A designed minibinder against the sigma-70 subunit of RNA polymerase

The most distinctive residue of this site is a tryptophan, Trp130, carried near the end of a target helix just before a short glycine-containing loop. Around it lie phenylalanines, leucines, an isoleucine and a methionine, and at the edges of this nonpolar surface stand several arginines and lysines. A binder here must therefore suit both greasy and positively charged neighbours.

The target is the RNA polymerase subunit sigma-70 from an unclassified Oleiphilus, possibly one domain of it; sigma factors guide RNA polymerase to promoters. The binder is an 80-residue minibinder. Every structure and every outcome below was computed by a structure prediction model, and none was measured in an assay. "The template" means the best design so far, against which each mutant was compared.

Target sequence: MEHFLKEVEQRAFRMTQFATRNEADALDIVQEAMIKLVNKYSNKPLADLRPLFFRILENSILDWHRKEQLKKKIFFWRIDESDAESEVEMADLSADPLNLLDSEKLGEHLLKVIEQLPVKQQQCFLLRTWEGLSVRETAEVMKINENSVKSHYFRAMEKLRSSKAQLQ
Starting binder sequence: DEDLQVLFALAAIIIFLGGPDEDEIQELRELLKKHPDKARKIVQILQDVASGRISEEEATERMEKIVAELREERRRRRRR

Folding the sequences together gives this model.
Amino acid sequence: MEHFLKEVEQRAFRMTQFATRNEADALDIVQEAMIKLVNKYSNKPLADLRPLFFRILENSILDWHRKEQLKKKIFFWRIDESDAESEVEMADLSADPLNLLDSEKLGEHLLKVIEQLPVKQQQCFLLRTWEGLSVRETAEVMKINENSVKSHYFRAMEKLRSSKAQLQ
Amino acid sequence: DEDLQVLFALAAIIIFLGGPDEDEIQELRELLKKHPDKARKIVQILQDVASGRISEEEATERMEKIVAELREERRRRRRR
């Protein structure tokens, strides 16, 4: 268990950070997922831990997005009642100030392309390519069918290939 | 950060080599993790294209060579 968690910890954090664009929330999400794995699946063989962990992680990411969407609805509802000029800054949701400092560097370009992917395309891409899950495992982790995984993955790949023109 | 380096190397391969199929990506992921020097070289090629030091065609050729070297090293280990 501990060896597995050490192996995936940094990738899990960065995958979650891509989805949330919020370092503190990403840490909380990953830590909660690790605690759930230990509490529920401590006796599972190593081969089973990886898809189980990422299923817990992806569920937590989706819950975070639902909570953020609800917060946005309550926030806009309150603003629309008092003042429609929208002086309230939404910059708190933009957790990537470093991209502004290094916009010409390639590493920052690739990070931005991945961050700007729709979340299902983004997570399918990261689970398939970076974490190395199969189409079937990714479908189980994300609770979508395999054809949807293939479609999301293909669209992410197309967006990466099309970003080549922007490197210049 | 070696994990990000692997991600960027895979992304570069997708951008310039047309996106390997499912099994090829899994294989390349494992090979790049075992060969961080090769992953660094791929990322450097991508930086060289972005800075204008090399052409897209030259980058494709260099990345194809590195990918071929990774696969050849795996085949030698299997035969021993």
């Amino acid at each position: 268990m501990e060896h597995f968690l050490k192996e995936v910890e940094q990738r899990a954090f960065r995958m979650t950070q891509f989805a949330t664009r919020n370092e503190a929330d990403a840490l909380d999400i990953v830590q909660e997922a690790m605690i759930k794995l230990v509490n529920k699946y401590s006796n599972k063989p190593l081969a089973d831990l990886r898809p189980l962990f990422f299923r817990i992680l992806e569920n937590s990411i989706l819950d975070w997005h639902r909570k953020e969407q609800l917060k946005k609805k309550i926030f806009f509802w309150r603003i629309d009642e008092s003042d429609a000029e929208s002086e309230v800054e939404m910059a708190d949701l933009s957790a990537d100030p470093l991209n502004l400092l290094d916009s010409e560097k390639l590493g920052e370009h690739l990070l931005k392309v991945i961050e700007q992917l729709p979340v299902k395309q983004q997570q399918c891409f990261l689970l398939r390519t970076w974490e190395g899950l199969s189409v079937r495992e990714t479908a189980e982790v994300m609770k979508i069918n395999e054809n949807s995984v293939k479609s999301h993955y293909f669209r992410a790949m197309e967006k990466l290939r099309s970003s080549k023109a922007q490197l210049q | 950060d070696e994990d990000l380096q692997v991600l960027f190397a895979l992304a570069a391969i997708i951008i310039f080599l047309g996106g390997p199929d499912e099994d090829e990506i899994q294989e390349l992921r494992e090979l790049l993790k075992k060969h961080p020097d090769k992953a660094r070289k791929i990322v450097q090629i991508l930086q060289d294209v972005a800075s204008g030091r090399i052409s897209e065609e030259e980058a494709t050729e260099r990345m194809e060579k590195i990918v071929a070297e990774l696969r050849e090293e795996r085949r030698r280990r299997r035969r021993r």

The first mutant carried Ile14Glu/Glu22Gln. In the template, binder Ile14, in helix 1, lay against target Phe125, Met157 and Leu160, while Glu22, in helix 2, contacted Arg128 and formed a salt bridge with it. The double substitution was predicted to impair binding, and the template was kept. Neither new side chain could be placed reliably in the model. A likely reason is that Glu14 brought a charge among nonpolar residues, although the pair does not show which substitution mattered more.

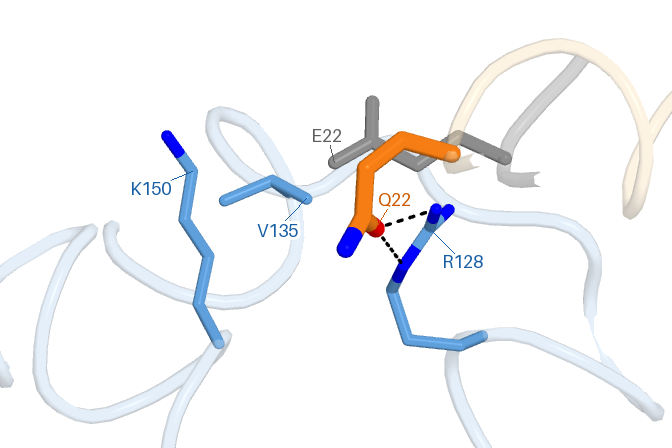
Glu22Gln near target Arg128, Val135 and Lys150, with the old side chain in gray, the new one in orange and the target's residues in blue. In every panel, a dashed line is a polar contact in that particular model; some don't hold up in repeat predictions, and the text doesn't count them.

The next mutant was Asp3Tyr/Ile14Lys. Asp3, in helix 1, touched target Arg11 and Trp130, with a salt bridge to Arg11 and a backbone hydrogen bond to Trp130; Ile14 was in the nonpolar setting just described. The reading here was a large predicted loss in affinity, so the template stood. Again the model gave no dependable position for either residue. Lysine, like glutamate, would put a charge beside Phe125 and its neighbours, but the loss of Asp3 may have contributed as well.

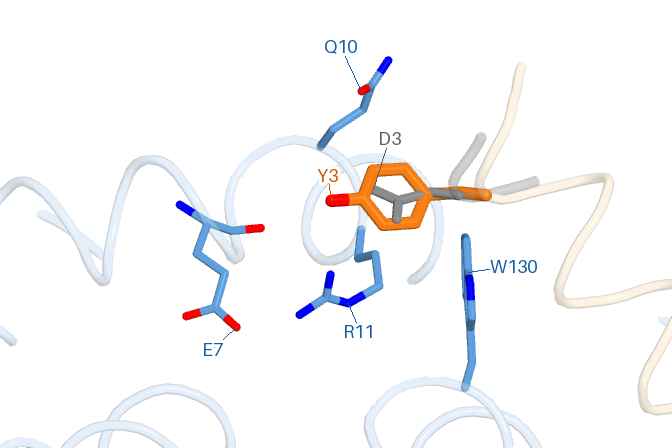
Asp3Tyr, laid onto the earlier design's pose, near target Glu7, Gln10, Arg11 and Trp130.

Leu46Met followed, in helix 3, where the leucine rested on target Leu106 and Leu110. The predicted change in binding was an increase, and this mutant became the template. Met46 kept both leucine contacts. Elsewhere, the backbone of binder Gly18 gained a hydrogen bond to Arg161, while Ile25 lost its contact with Tyr153. These modest changes do not clearly explain the gain; the flexibility of methionine may have eased its fit.

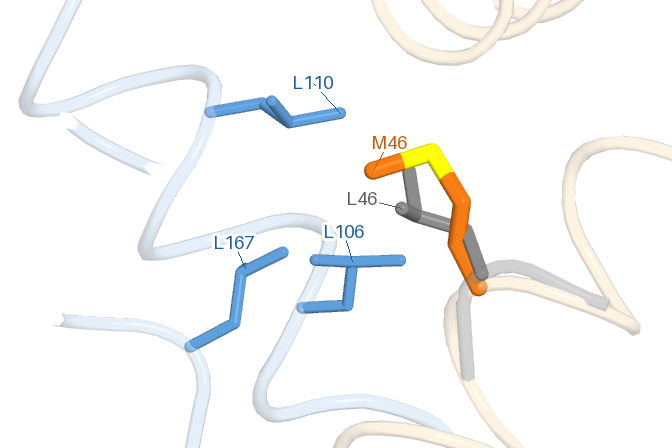
Leu46Met near target Leu106, Leu110 and Leu167.

Arg71Met replaced a residue of helix 4 that had no lasting contact with the target. The mutant was expected to bind about as well as the template, which was retained. Met71 made no lasting contact either, which is probably why the loss of a positive charge had so little effect.

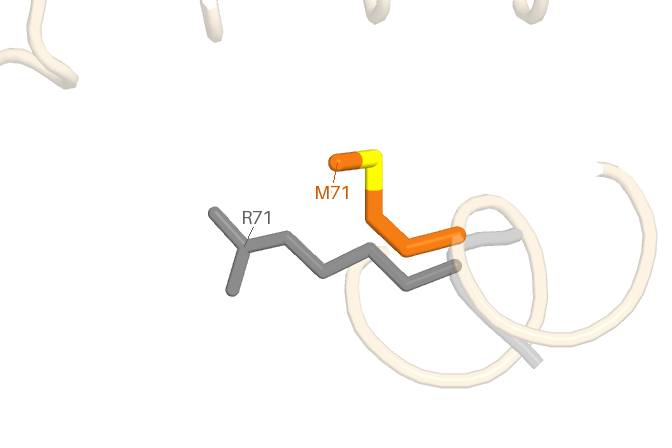
Arg71Met, with no target residue close enough to be drawn.

Arg29His lay in helix 2. The arginine side chain hydrogen-bonded to the backbone of target Trp130 and Glu131 and touched both residues and Gly132, though it also sat near the like-charged Arg11. The substitution was predicted to impair binding, and the template was unchanged. His29 kept the hydrogen bond to the backbone of Trp130 and the contacts with Trp130 and Gly132, but lost Glu131. Asp3 also lost its packing against Arg11, and Glu22 its salt bridge with Arg128. The shorter reach of histidine is a plausible cause.

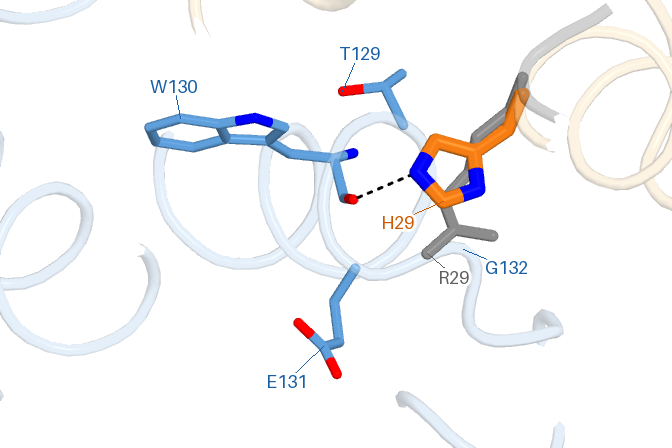
Arg29His near target Thr129, Trp130, Glu131 and Gly132.

Ala11Ile enlarged a small side chain of helix 1 that had touched target Leu110. This was read as a predicted gain in affinity, and the mutant became the template. Ile11 now met Ile114 and Phe125. The added nonpolar bulk probably suited this greasy part of the target.

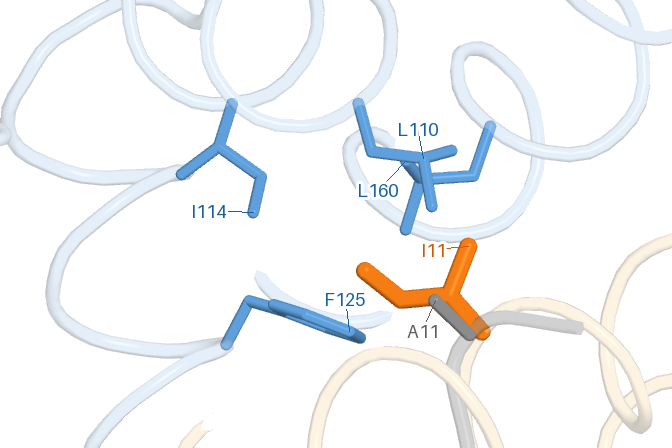
Ala11Ile near target Leu110, Ile114, Phe125 and Leu160.

Pro20Gly changed the loop between helices 1 and 2, where the proline made only marginal contact with target Tyr153 and Met157. The predicted change in binding was none to speak of, and the template was kept. Gly20 had no lasting contact with the target. So little had been touched before that little was probably lost.

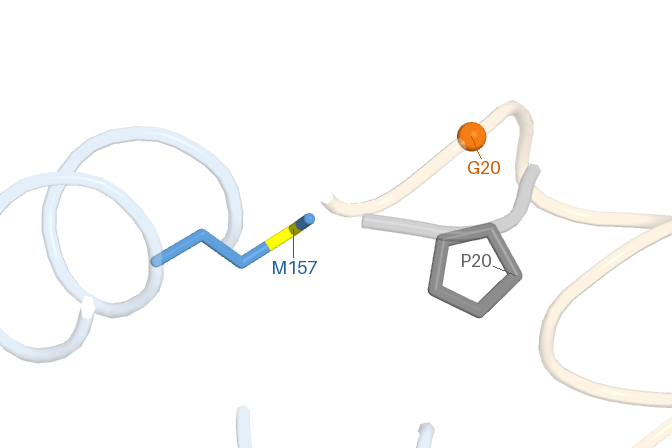
Pro20Gly near target Met157.

Glu22Leu/Ala50Trp paired helix 2 with helix 3. In this template Glu22 touched Arg128 and its side chain hydrogen-bonded to the backbone of Val135, while Ala50 rested on Leu167. The mutant was expected to bind less tightly than the template, which was retained. Yet contacts had been added: Leu22 met Arg128, Val135 and Tyr153, with a backbone hydrogen bond to Arg128, and Trp50 met Leu100, Leu106, His109 and Leu167, its side chain hydrogen-bonding to the backbone of Glu104. Leu7 lost Phe18, and Met46 lost Leu167. Crowding by the large tryptophan is one possible reason, but the two substitutions were not separated.

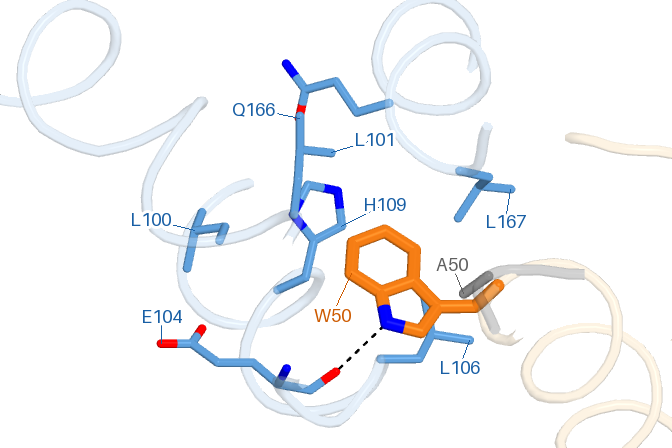
Ala50Trp near target Leu100, Leu101, Glu104, Leu106, His109, Gln166 and Leu167.

Leu4Met/Val49Phe came next. Leu4, in helix 1, lay against target Arg14 and Trp130; Val49, in helix 3, only grazed Leu167 and Gln168. The pair was predicted to improve binding and was carried into the template. Met4 kept its two contacts. Phe49 settled against Lys164, Leu167 and Gln168, with a backbone hydrogen bond to Gln168, and Glu22 came to touch Tyr153. Against this, Asp1 lost its salt bridge with Arg14, Gln26 its hydrogen bond to the backbone of Gly132, and Glu56 its hydrogen bond to Gln168. The larger surface of phenylalanine may have helped, but the credit cannot be divided.

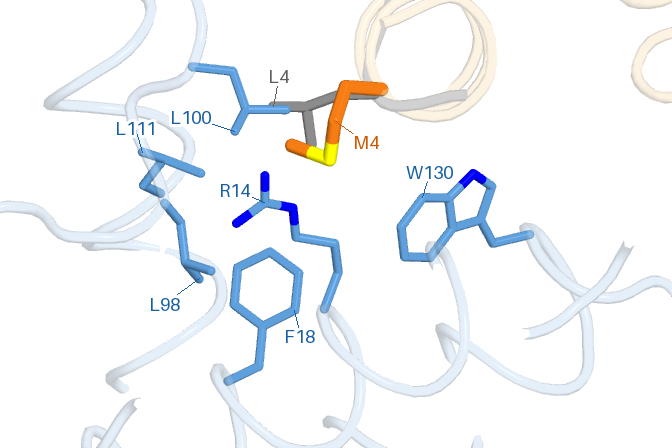
Leu4Met near target Arg14, Phe18, Leu98, Leu100, Leu111 and Trp130.

Glu56Leu altered helix 4, where the glutamate touched target Lys164 and formed a salt bridge with it. The reading was a predicted loss in affinity, and the template stayed. Leu56 still lay against Lys164, but without the salt bridge, and Glu22 lost its contact with Tyr153. The loss of a negative charge opposite a lysine is the likely reason.

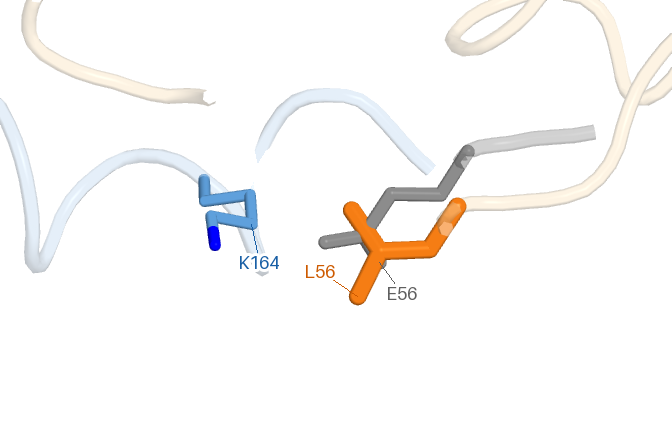
Glu56Leu near target Lys164.

Leu7Ile exchanged one nonpolar residue of helix 1 for another. Leu7 had touched target Phe18, Ile114, Leu126 and Trp130. The predicted change in binding was a large decrease, and the template was kept. Ile7 retained only Trp130. Asp3 lost its packing against Arg11 and its backbone hydrogen bond to Trp130, and Glu22 lost Tyr153; the side chain of Gln26 regained a hydrogen bond to the backbone of Gly132. The different branching of isoleucine probably filled this pocket poorly.

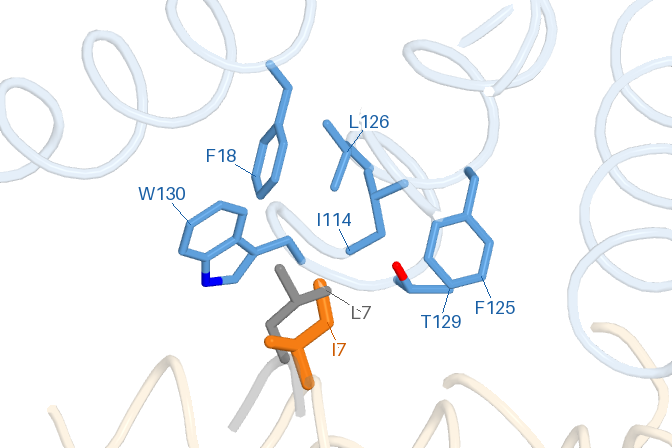
Leu7Ile near target Phe18, Ile114, Phe125, Leu126, Thr129 and Trp130.

Ile11Gln/Ile14Leu changed two neighbours in helix 1. Ile11 had met target Ile114 and Phe125, and Ile14 had met Phe125 and Met157. The mutant was expected to bind less tightly than the template, which was unchanged. Leu14 kept both contacts. Gln11 touched Leu110, Ile114 and Leu160, and its side chain hydrogen-bonded to the backbone of Leu110, but it lost Phe125. Elsewhere Ile15 gained Leu160, Ile25 gained Tyr153, and Gln26 gained a hydrogen bond to the backbone of Gly132; Gly18 lost its hydrogen bond to Arg161, and Glu22 lost both its salt bridge with Arg128 and its contact with Tyr153. A polar amide in a nonpolar setting may be to blame, though Ile14Leu was not tested apart.

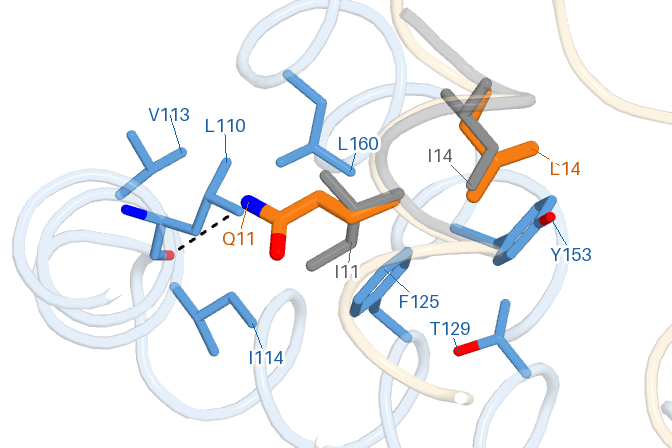
Ile11Gln/Ile14Leu near target Leu110, Val113, Ile114, Phe125, Thr129, Tyr153 and Leu160.

Glu22Asp shortened an acidic side chain in helix 2 that touched target Arg128 and Tyr153 and formed a salt bridge with Arg128. The substitution was predicted to make no real difference to binding, so the template was kept. Asp22 lost Tyr153 but held Arg128, salt bridge included. Keeping the negative charge probably preserved most of what this position offers.

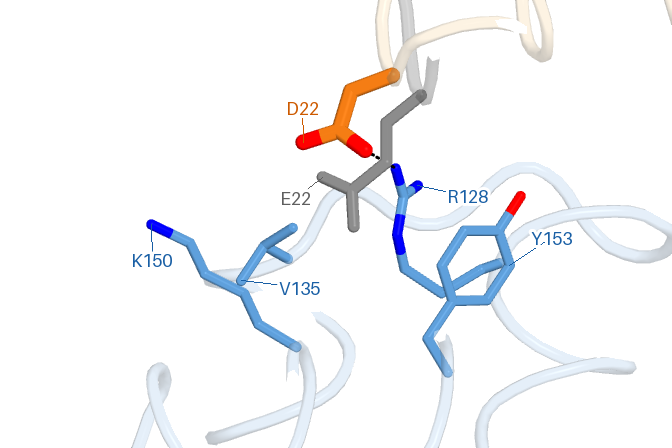
Glu22Asp near target Arg128, Val135, Lys150 and Tyr153.

Leu7Phe returned to the position in helix 1 that faced target Phe18, Ile114, Leu126 and Trp130. This was read as a predicted gain in affinity, and the mutant became the template. Phe7 held all four contacts and added Phe125 and Thr129. Met4 gained Phe18, Ile11 gained Leu110, and Ile15 gained Leu160. Asp3, however, lost its packing and salt bridge with Arg11 and its backbone hydrogen bond to Trp130. The broad aromatic side chain probably covered this nonpolar surface better, outweighing those losses.

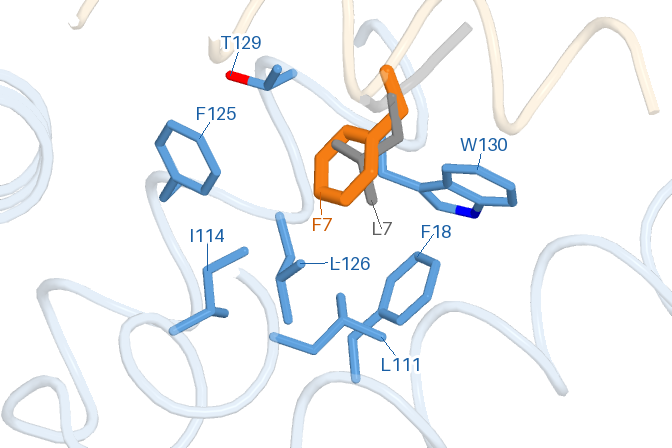
Leu7Phe near target Phe18, Leu111, Ile114, Phe125, Leu126, Thr129 and Trp130.

Ala50Ser was a small change in helix 3, at a residue lying against target Leu106 and Leu167. The predicted change in binding was none of note, and the template stood. Ser50 kept both contacts, and its side chain added a hydrogen bond to the backbone of Leu167. That bond may have been offset by the cost of placing a polar group beside leucines.

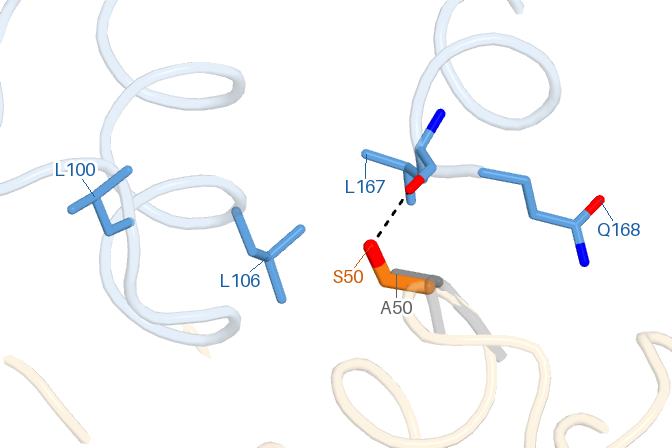
Ala50Ser near target Leu100, Leu106, Leu167 and Gln168.

Ile25Asp replaced a nonpolar residue of helix 2 that touched target Tyr153. The mutant was expected to bind about as well as the template, which was retained. Asp25 gave up Tyr153 and formed a salt bridge with Arg128, while Gln26 lost its packing against Gly132 and its hydrogen bond to the backbone of Leu133. The new charge pairing probably compensated for the lost contacts.

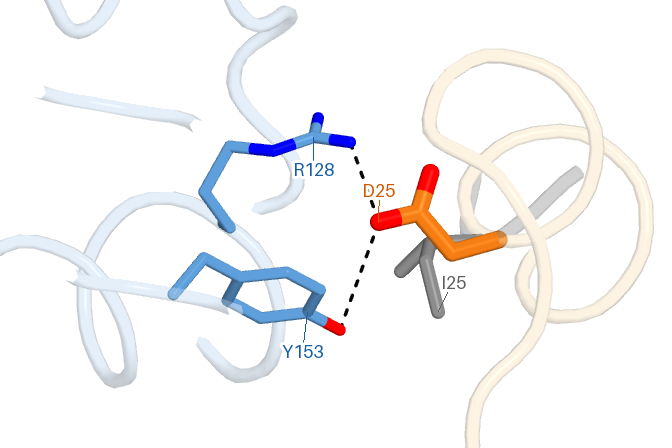
Ile25Asp near target Arg128 and Tyr153.

Phe8His altered an aromatic residue of helix 1 that lay against target Gly107, Leu110 and Leu111. The substitution was predicted to impair binding, and the template was kept. His8 touched only Leu110. Histidine is smaller and more polar than phenylalanine, which probably suits this leucine-rich surface less well.

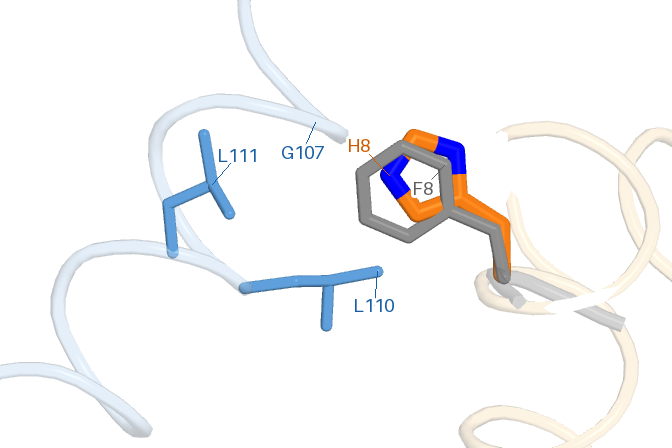
Phe8His near target Gly107, Leu110 and Leu111.

Ile14Met/Ile15Tyr changed adjacent residues of helix 1. Ile14 touched target Phe125 and Met157; Ile15 touched Leu160, Lys164 and Leu167. The reading was a large predicted loss in affinity, and the template was unchanged. Met14 kept its contacts and added a backbone hydrogen bond to Arg161. Tyr15 kept its three, added Leu110 and Arg161, and hydrogen-bonded to Ser163, to the backbone of Leu160 and, through its own backbone, to Lys164. Gln47 also gained Ser103. However, Met4 and Phe7 lost Phe18, Ile11 lost Phe125, and Arg29 came near the like-charged Arg11. The contacts do not plainly account for so large a loss, and the pair was not separated.

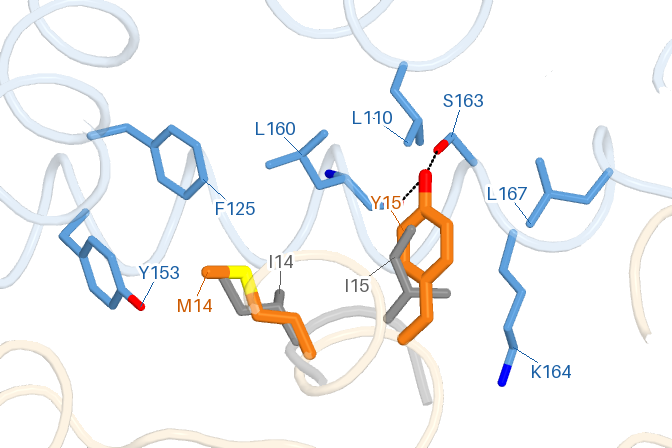
Ile14Met/Ile15Tyr near target Leu110, Phe125, Tyr153, Leu160, Ser163, Lys164 and Leu167.

The best design overall was the Leu7Phe mutant, which also carried Leu4Met, Ala11Ile, Leu46Met and Val49Phe. It was predicted to bind far better than the starting design, with a confidently modelled interface.

Final binder sequence: DEDMQVFFALIAIIIFLGGPDEDEIQELRELLKKHPDKARKIVQIMQDFASGRISEEEATERMEKIVAELREERRRRRRR

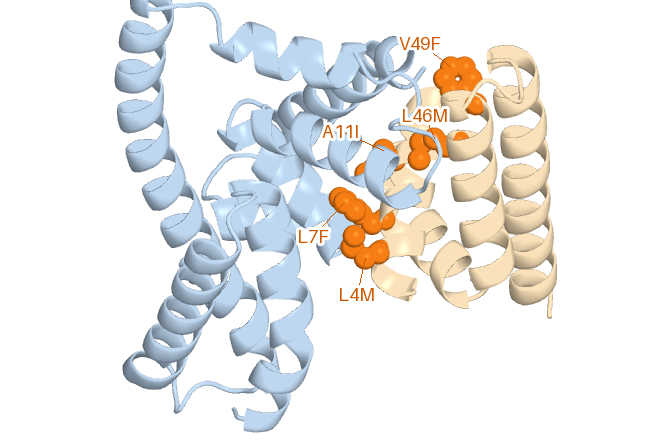
The whole final complex, with the target in pale blue, the binder in pale orange and the side chains that differ from the start as orange spheres.

Taken together, the predictions favor a binder whose first helix presents a continuous nonpolar face to this target. Position 7 carried much of the modelled interface beside Trp130 and Phe18: it favored phenylalanine over leucine, and leucine strongly over isoleucine. Position 8 favored phenylalanine over histidine, and position 11 isoleucine over alanine. Isoleucine seems best kept at 14 and 15, although every substitution there was tested in a pair. In helix 3, methionine was favored at 46, and phenylalanine at 49 is promising, with the reservation that it arrived together with Met4. Position 50 tolerated serine; tryptophan there is doubtful, having been tried only alongside Glu22Leu.

Around this nonpolar face, the target's basic residues favor acidic partners: glutamate at 56 opposite Lys164, and glutamate or aspartate at 22 near Arg128. Arginine at 29, reaching the backbone around Trp130, was favored over histidine. Positions 20, 25 and 71 tolerated the changes tried. What the predictions advise against is charge or polarity set into the nonpolar face of the first helix, the loss of the acidic group opposite Lys164, and the assumption that more contacts must mean tighter predicted binding.